The binder covered a helical surface of an Enterococcus RNA polymerase sigma subunit, where a band of aliphatic and aromatic side chains ran between glutamines and acidic residues. The binder itself was a 68-residue minibinder of two helices joined by a loop. All structures, and every gain, loss or retention of binding, were computed rather than measured.

Target sequence: MSNIFNRIAKKHRVKYYESQLEQLIETQYQKMYRIAYSYTHCSEDALDVIQDSFQKALMDFSKVKKIDHFQAWFYKILVRTAIDHWRKNKRMPLNFELEDGPGLEFIDFQNDVSYMELRELLSQTPSPEREIIILKFFEGFTLKEIAHILNLNENTVKTKMYRSLDNYKEILK

Starting binder: SDIKEDAEDYLKLAKRILKLMNKALAKLLAKAGGSEADKKLLKKSIRKNARFYDKVKKKAEEELDEAD

This is the structural model for those sequences.
């Protein structure tokens, strides 16, 4: 671990993680925003969640020797941070477009009628089912990735997902 | 020595990440229309990112002290 070969291998691993983190920002910032906004209902707070998540990731990055699934690892931090923010506020603003500035609130989720209907369903959906639905259907994660993100068994994710979908079918009748 | 080099490398990474986040946010706000509210949000995000860098630096220094 301390010979020159091990130092070279560590340096390559660190550069790989750097590249992965930069790629996430460059390609998935809007996805991060959508996830955070689903909890904050506020553009400013959604950006705060993203910034706090990167702060946590960079601080943990110095301690982590191996990350098996880099994307899932980061989204675990993001989802946890968003949930912690939600717990502090424990509210779902009825007129969230009026509470914060107008800019980012019209991005993808704001003007979609089906989004508004689904937002109401999600507000009534408990964790971890809420996270499962968001990650699977809005952000395109696989059940395996979701299991890693939420620290759940894949079969549990599948069961909770189908139960939630069945419940939504009943509500939408 | 290795711990100090790792801390310096992570601080350089933190700086690069903050620049990329500000760039990504600016791009997102330009797509959204670039209102005065959006400009204030970008400025606030940049200021918060500067404070974030200071926090990462302090934590890295604490880890160096704890490793001794």
């Amino acid at each position: 671990m301390s010979n020159i070969f091990n130092r070279i291998a560590k340096k390559h691993r660190v550069k790989y993680y750097e590249s992965q983190l930069e790629q996430l920002i460059e390609t998935q910032y809007q996805k991060m925003y959508r996830i955070a906004y689903s909890y904050t209902h506020c553009s400013e707070d959604a950006l705060d969640v993203i910034q706090d998540s990167f702060q946590k990731a960079l601080m943990d990055f110095s301690k982590v020797k191996k990350i098996d699934h880099f994307q899932a690892w980061f989204y675990k931090i993001l989802v946890r941070t968003a949930i912690d923010h939600w717990r502090k506020n424990k509210r779902m603003p009825l007129n969230f477009e009026l509470e914060d500035g107008p800019g980012l609130e019209f991005i993808d989720f704001q003007n979609d009628v089906s989004y508004m209907e689904l937002r109401e369903l999600l507000s009534q959906t408990p964790s971890p089912e809420r996270e499962i639905i968001i990650l699977k259907f809005f952000e395109g994660f696989t059940l395996k990735e979701i299991a890693h993100i939420l620290n759940l068994n894949e079969n549990t994710v599948k069961t909770k997902m189908y139960r939630s979908l069945d419940n939504y079918k009943e509500i939408l009748k | 020595s290795d711990i100090k080099e790792d801390a310096e490398d992570y601080l350089k990474l933190a700086k690069r990440i903050l620049k990329l986040m500000n760039k990504a946010l600016a791009k997102l706000l330009a797509k959204a229309g670039g209102s005065e509210a959006d400009k204030k949000l970008l400025k606030k995000s940049i200021r918060k990112n500067a404070r974030f860098y200071d926090k990462v630096k302090k934590k890295a220094e604490e880890e160096l002290d704890e490793a001794d």

In the starting model, L13, I17, L20 and M21 of binder helix 1 lay over a patch that included target L21, I25, F54, L58 and F61, while binder A24, L25 and L28 gathered around target Y29. From helix 2, binder K44 and K48 formed salt bridges with target E44 and D48, binder S45 and N49 hydrogen-bonded to target Q51, and binder F52 rested against target Q55 and L58. Each variant was made from, and compared with, the current lead, initially the starting binder.

## Variant 1: R16K/D38Q

The predicted effect of R16K/D38Q was to leave affinity about unchanged. On helix 1, lysine kept both of arginine's salt bridges to target E18 and E22, suggesting that either positive side chain suited this acidic pair. Binder position 38, on helix 2, only grazed the target before and after. The substitutions were not carried forward.

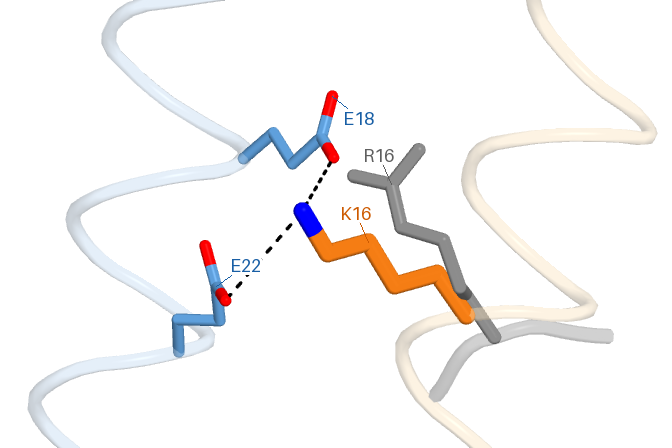
Binder R16K beside target E18 and E22, with the old side chain in gray, the new one in orange and target residues in blue. Each close-up shows one of several predicted models, with close polar atoms joined by dashes; only those that persist from model to model count as bonds in the text.

## Variant 2: L13E/N49Y

L13E/N49Y amounted to a downgrade in predicted binding and was set aside. Binder L13 had contacted target E18, L58 and F61, and binder N49 had hydrogen-bonded to target Q51. The variant could not be placed reliably on the target. A carboxylate beside nonpolar residues and another glutamate was plausibly unfavorable, although the bulky tyrosine may also have contributed.

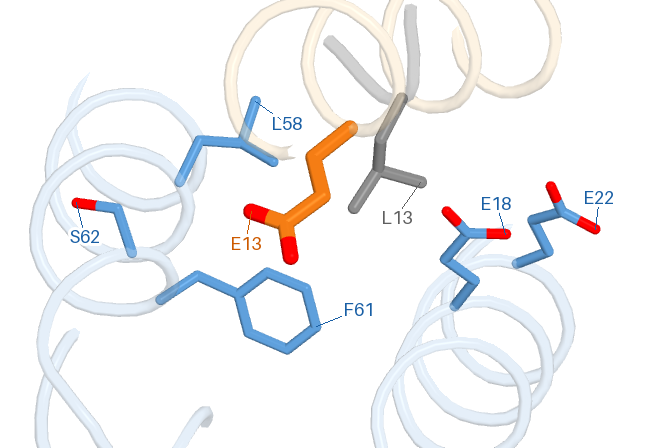
Binder L13E, laid onto the earlier design's pose, near target E18, E22, L58 and F61.

## Variant 3: L41I/K55S

Within the binder, the L41I/K55S change decreased computed affinity, and the current lead stood. On helix 2, L41 had lain against target E44 and L47, whereas K55 had only brushed target Q55. No dependable binding mode emerged. Isoleucine and serine both favor helices less than the residues they replaced, but the contacts alone did not explain the loss.

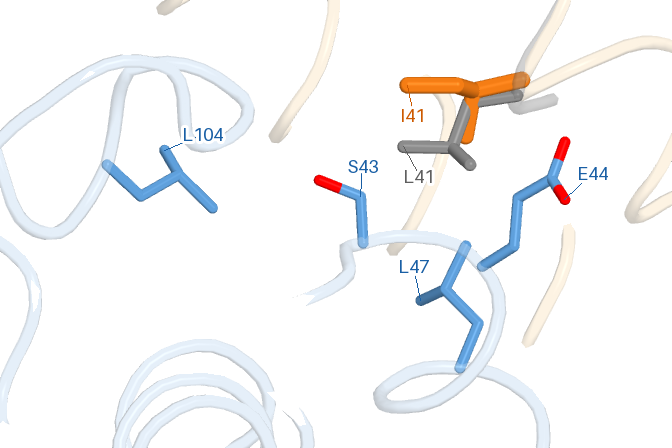
Binder L41I with target S43, E44, L47 and L104.

## Variant 4: A37E/K55A

A37E/K55A left the binder's modelled affinity about the same and was not retained. On helix 2, position 37 made no persistent target contact as either residue, and position 55 stayed peripheral, with alanine skimming target Q55 and M59. Neither site appeared to contribute much to the interface.

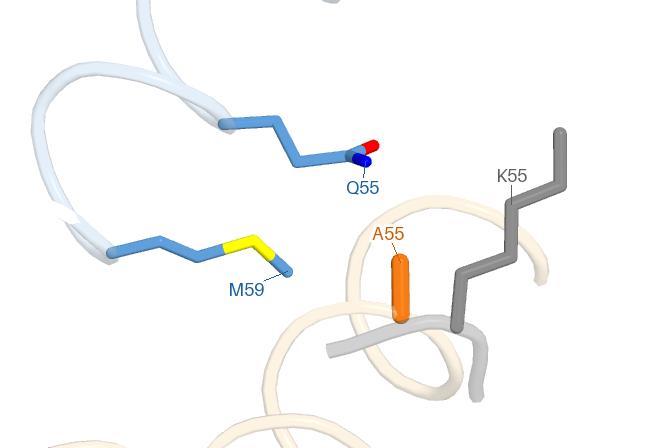
Binder K55A near target Q55 and M59.

## Variant 5: M21Y/F52N

M21Y/F52N represented a step down in expected binding and was dropped. Binder M21 had nestled against target I25 and F54, and binder F52 against target Q55 and L58. The variant's placement was uncertain. Tyrosine may have crowded the first site, or the small, polar asparagine may have left the second poorly covered.

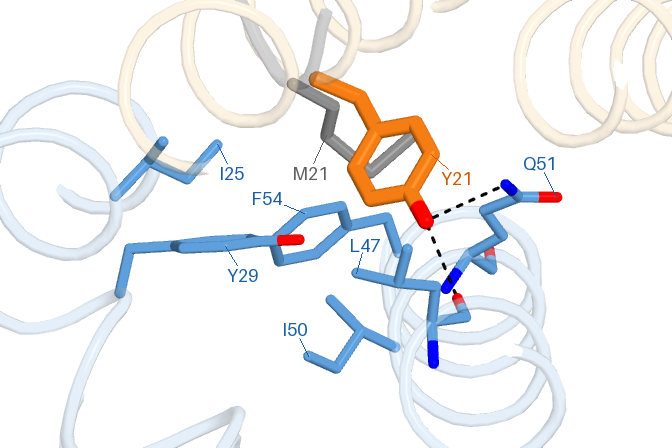
Binder M21Y among target I25, Y29, I50, Q51 and F54.

## Variant 6: K44Y/K55Q

On binder helix 2, the K44Y/K55Q change did not appreciably alter predicted affinity. Tyrosine gave up the salt bridge to target E44 but still lay against that residue and hydrogen-bonded to target D48, perhaps an even trade. Binder position 55 remained marginal. The current lead was unchanged.

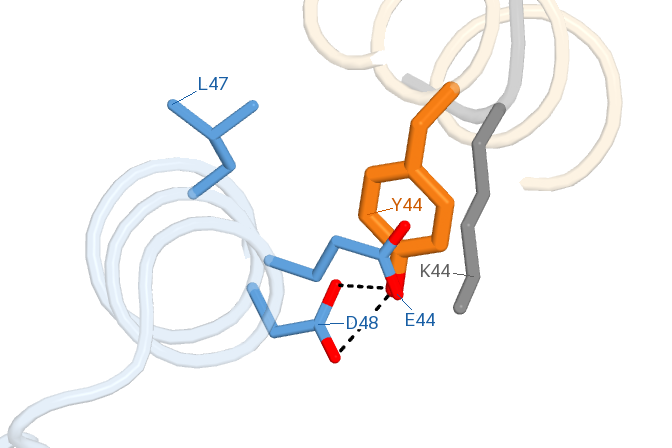
Binder K44Y beside target E44, L47 and D48.

## Variant 7: M21Y/L29M

The computed effect of M21Y/L29M was to lower affinity, so it was not kept. Binder L29, late in helix 1, had contacted target L104, and no trustworthy complex was obtained for the variant. A second loss involving M21Y suggested that a rigid ring fitted poorly near target I25 and F54, although that substitution was not tested alone.

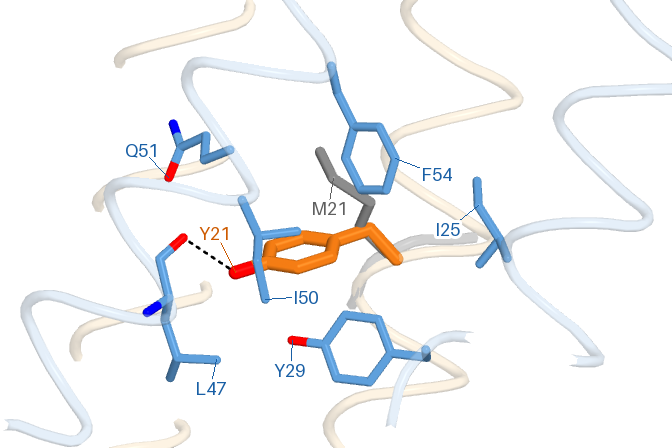
Binder M21Y with target I25, Y29, L47 and F54.

## Variant 8: R16Y/L20F

R16Y/L20F was a downgrade to modelled binding and was discarded. On helix 1, R16 had paired with target E18 and E22, and L20 had leaned on target E22 and I25. The new contacts could not be assigned with confidence. Losing a positive charge beside two glutamates, or forcing in two aromatic rings, could each have been costly.

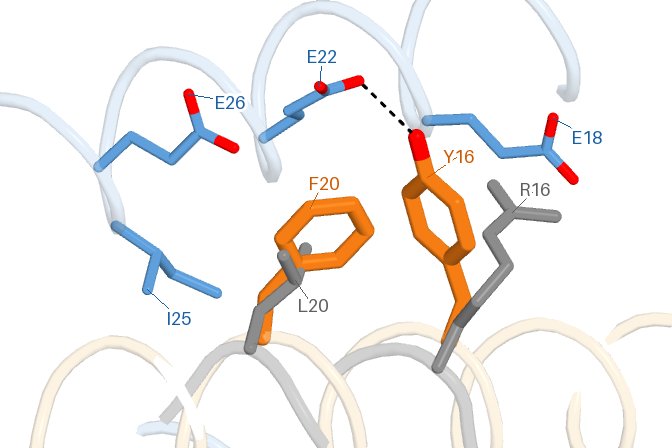
Binder R16Y and L20F facing target E18, E22, I25 and E26.

## Variant 9: L29Q/F52Y

Within the binder, L29Q/F52Y decreased expected affinity and was not adopted. Both substitutions added polarity where the binder had met a leucine, target L104 for binder L29 and target L58 for binder F52. Burying an unpaired amide or hydroxyl is generally unfavorable, but without a reliable model this explanation remained tentative.

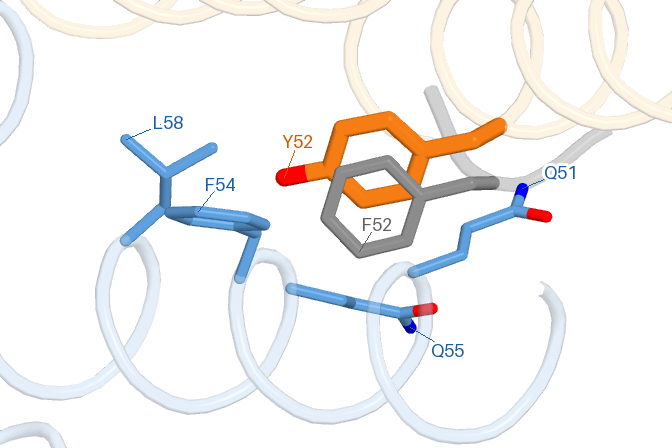
Binder F52Y near target Q51, F54, Q55 and L58.

## Variant 10: K44L/F52D

K44L/F52D lowered the binder's predicted affinity, leaving the current lead in place. It removed the lysine that had paired with target E44 and the ring that had covered target Q55 and L58, and it gave no well-defined complex. Because variant 6 had tolerated losing that salt bridge, the aspartate seemed the likelier cause.

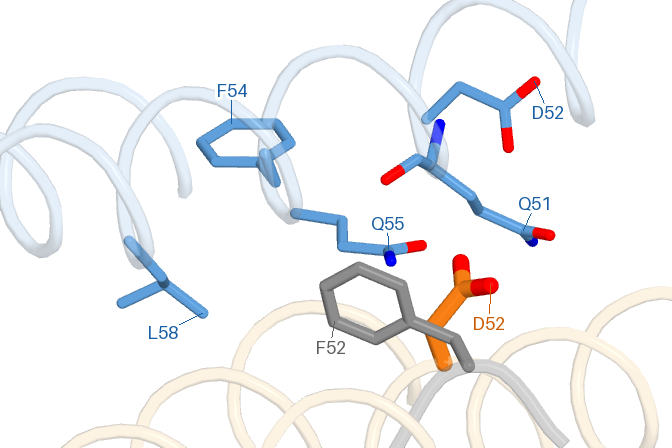
Binder F52D with target Q51, D52, Q55 and L58.

## Variant 11: D38S/S45M

D38S/S45M was roughly neutral for computed binding and was not carried forward. On helix 2, M45 lost serine's side-chain hydrogen bond to target Q51, kept the backbone one, and reached target L47 and D48. The added packing may have offset the lost bond. Binder position 38 lost only a faint contact with target G103.

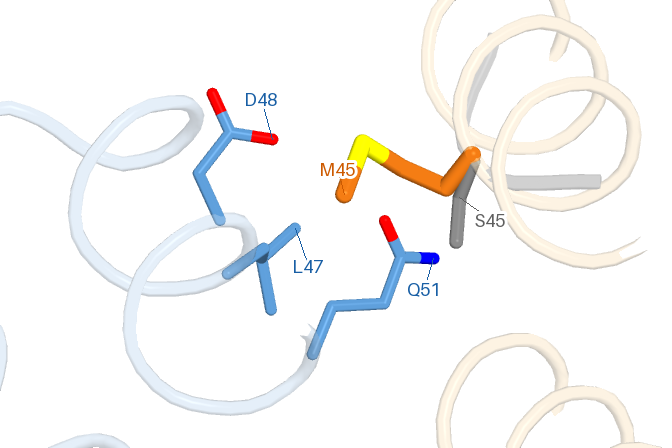
Binder S45M beside target L47, D48 and Q51.

## Variant 12: A24I/G33V

In the binder, the A24I/G33V change reduced modelled affinity and was set aside. Binder A24 had sat against target Y29, while G33, in the binder's loop, had no lasting target contact. The variant's orientation was unresolved. Isoleucine may have been too large for the alanine's site, or valine may have hindered a turn that relied on glycine's flexibility.

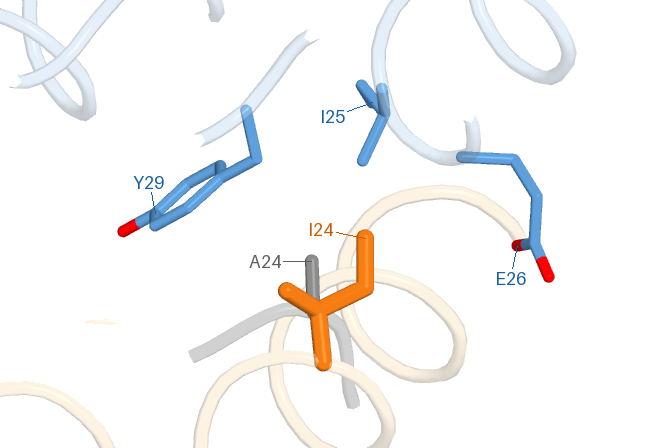
Binder A24I near target I25, E26 and Y29.

## Variant 13: L28Q/G33Y

The expected effect of L28Q/G33Y was weaker affinity, and the current lead again stood. On helix 1, L28 had contacted target Y29, Q30 and L104, but the variant could not be positioned convincingly. Glutamine may have weakened that packing, although replacement of the loop glycine, shared with variant 12, was also a possible cause.

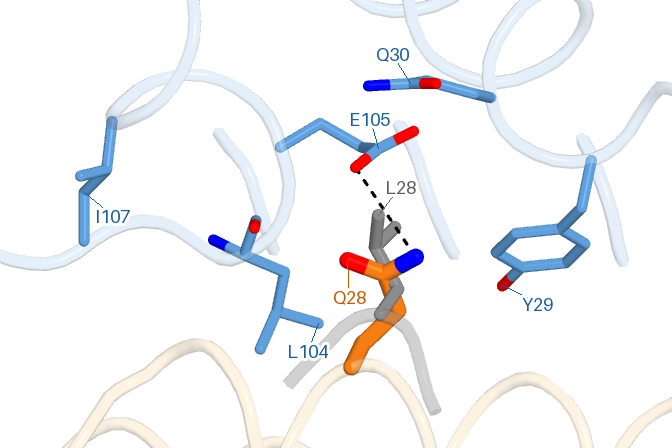
Binder L28Q among target Y29, Q30, L104 and I107.

## Variant 14: L13F/L25Q

L13F/L25Q amounted to a large upgrade in predicted binding and became the current lead. On helix 1, F13 kept leucine's contacts with target E18, L58 and F61 and extended to target L21 and E22. Binder Q25 lay against target Y29 and L47, as leucine had. Among other shifts, binder D6 gained a salt bridge to target R7, and binder R16 lost its bridge to target E18. Fuller coverage of the hydrophobic patch by the larger ring was the most plausible reason for the gain, but the two substitutions were not tested separately.

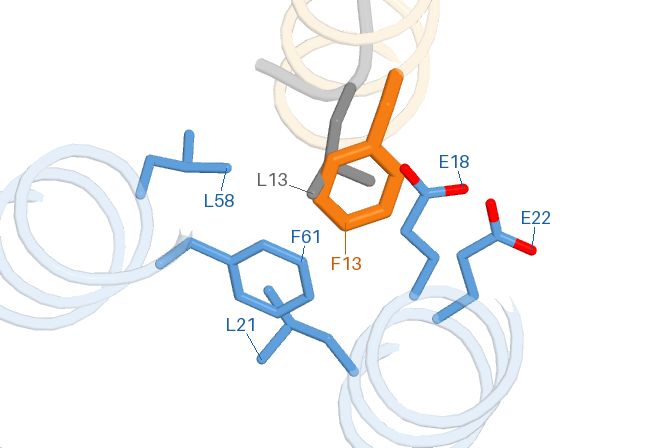
Binder L13F with target E18, L21, E22, L58 and F61.

## Variant 15: L20M/S45D

Within the new lead, the L20M/S45D change decreased computed affinity and was not kept. Binder M20 retained the contacts with target E22 and I25 and added target E26. On helix 2, D45 lost the backbone hydrogen bond to target Q51 and brought a negative charge close to target D48. Repulsion was a reasonable inference, since uncharged methionine had been tolerated at that position.

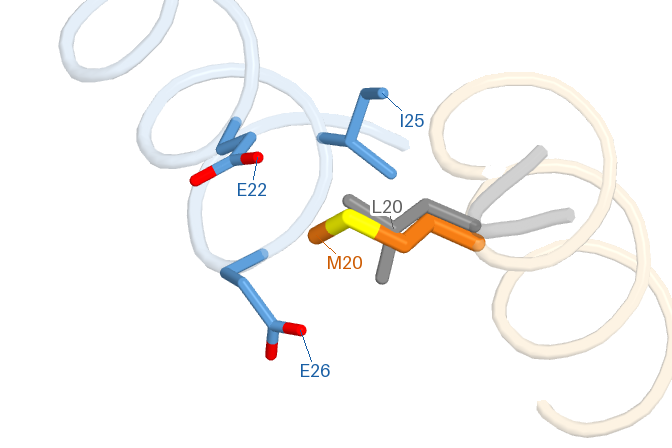
Binder L20M beside target E22, I25 and E26.

## Variant 16: F13Y/K59I

F13Y/K59I lowered the binder's modelled affinity and was dropped. Binder Y13 hydrogen-bonded to the backbone of target E18 and still touched target L58 and F61, but no longer reached target L21 or E22. On helix 2, I59 made firmer contact with target M59 than lysine had. Accommodating the hydroxyl may have drawn the ring away from part of its patch, although K59I could not be excluded as a cause.

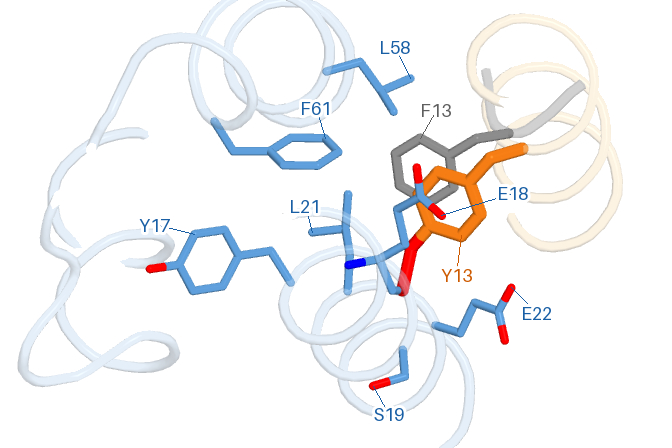
Binder F13Y among target E18, L21, E22, L58 and F61.

## Variant 17: A14S/N49Y

A14S/N49Y represented a large downgrade in expected binding and was discarded. On helix 1, A14 had rested on target L58, and on helix 2, N49 had hydrogen-bonded to target Q51. No reliable arrangement was found. Both variants containing N49Y fared worse, hinting that tyrosine could not replace the compact amide, but each also put a polar residue next to target L58.

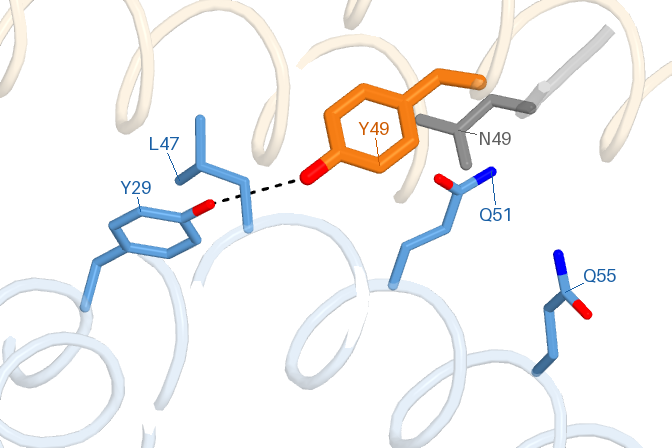
Binder N49Y near target Y29, L47, Q51 and Q55.

## Variant 18: M21E/L41R

Within the binder, the M21E/L41R change increased predicted affinity, and the variant became the current lead. On helix 1, E21 kept methionine's contacts with target Q51 and F54 and added packing and a hydrogen bond with target Y29. On helix 2, R41 preserved the contacts with target E44 and L47 and formed a salt bridge with target D48. Binder R16 also regained its bridge to target E18. Both new side chains apparently combined packing along their length with a polar interaction at the tip, though their individual contributions were not resolved.

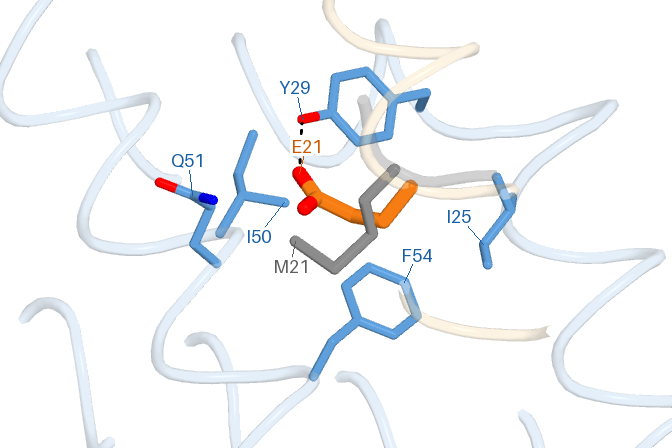
Binder M21E with target I25, Y29, I50, Q51 and F54.

## The highest-ranked design and the target's preferences

The best design overall carried L13F/M21E/L25Q/L41R and was predicted to bind far better than the starting binder.

Final binder: SDIKEDAEDYLKFAKRILKLENKAQAKLLAKAGGSEADKKRLKKSIRKNARFYDKVKKKAEEELDEAD

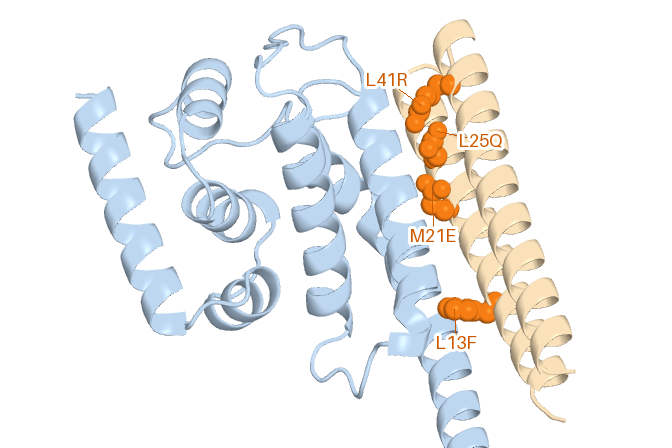
The whole final complex, with the target in pale blue, the binder in pale orange and side chains that differ from the start as orange spheres.

On helix 1, the predictions favored nonpolar coverage of target L21, I25, L58 and F61, supplied by phenylalanine at binder position 13 together with A14, I17, L18 and L20. Around target Y29, the best binder combined a small A24 and a hydrophobic L28 with E21 and Q25, polar residues long enough to pack, the glutamate also accepting a hydrogen bond. On helix 2, it used compact polar S45 and N49 against target Q51, and the ring of F52 against target Q55, L58 and M59. Positive side chains suited the acidic borders, with binder R16 facing target E18 and E22, binder R41 facing target D48, and binder K48 facing target D48 and D52.

Because substitutions came in pairs, the features to avoid were inferred rather than isolated. The predictions disfavored binders with an acidic residue at position 13, 45 or 52, tyrosine at 13, 21, 49 or 52, aromatic rings at both 16 and 20, or a bulky replacement for the loop glycine at 33. Binder positions 37, 38, 44 and 55 each tolerated at least one substitution, without a predicted gain.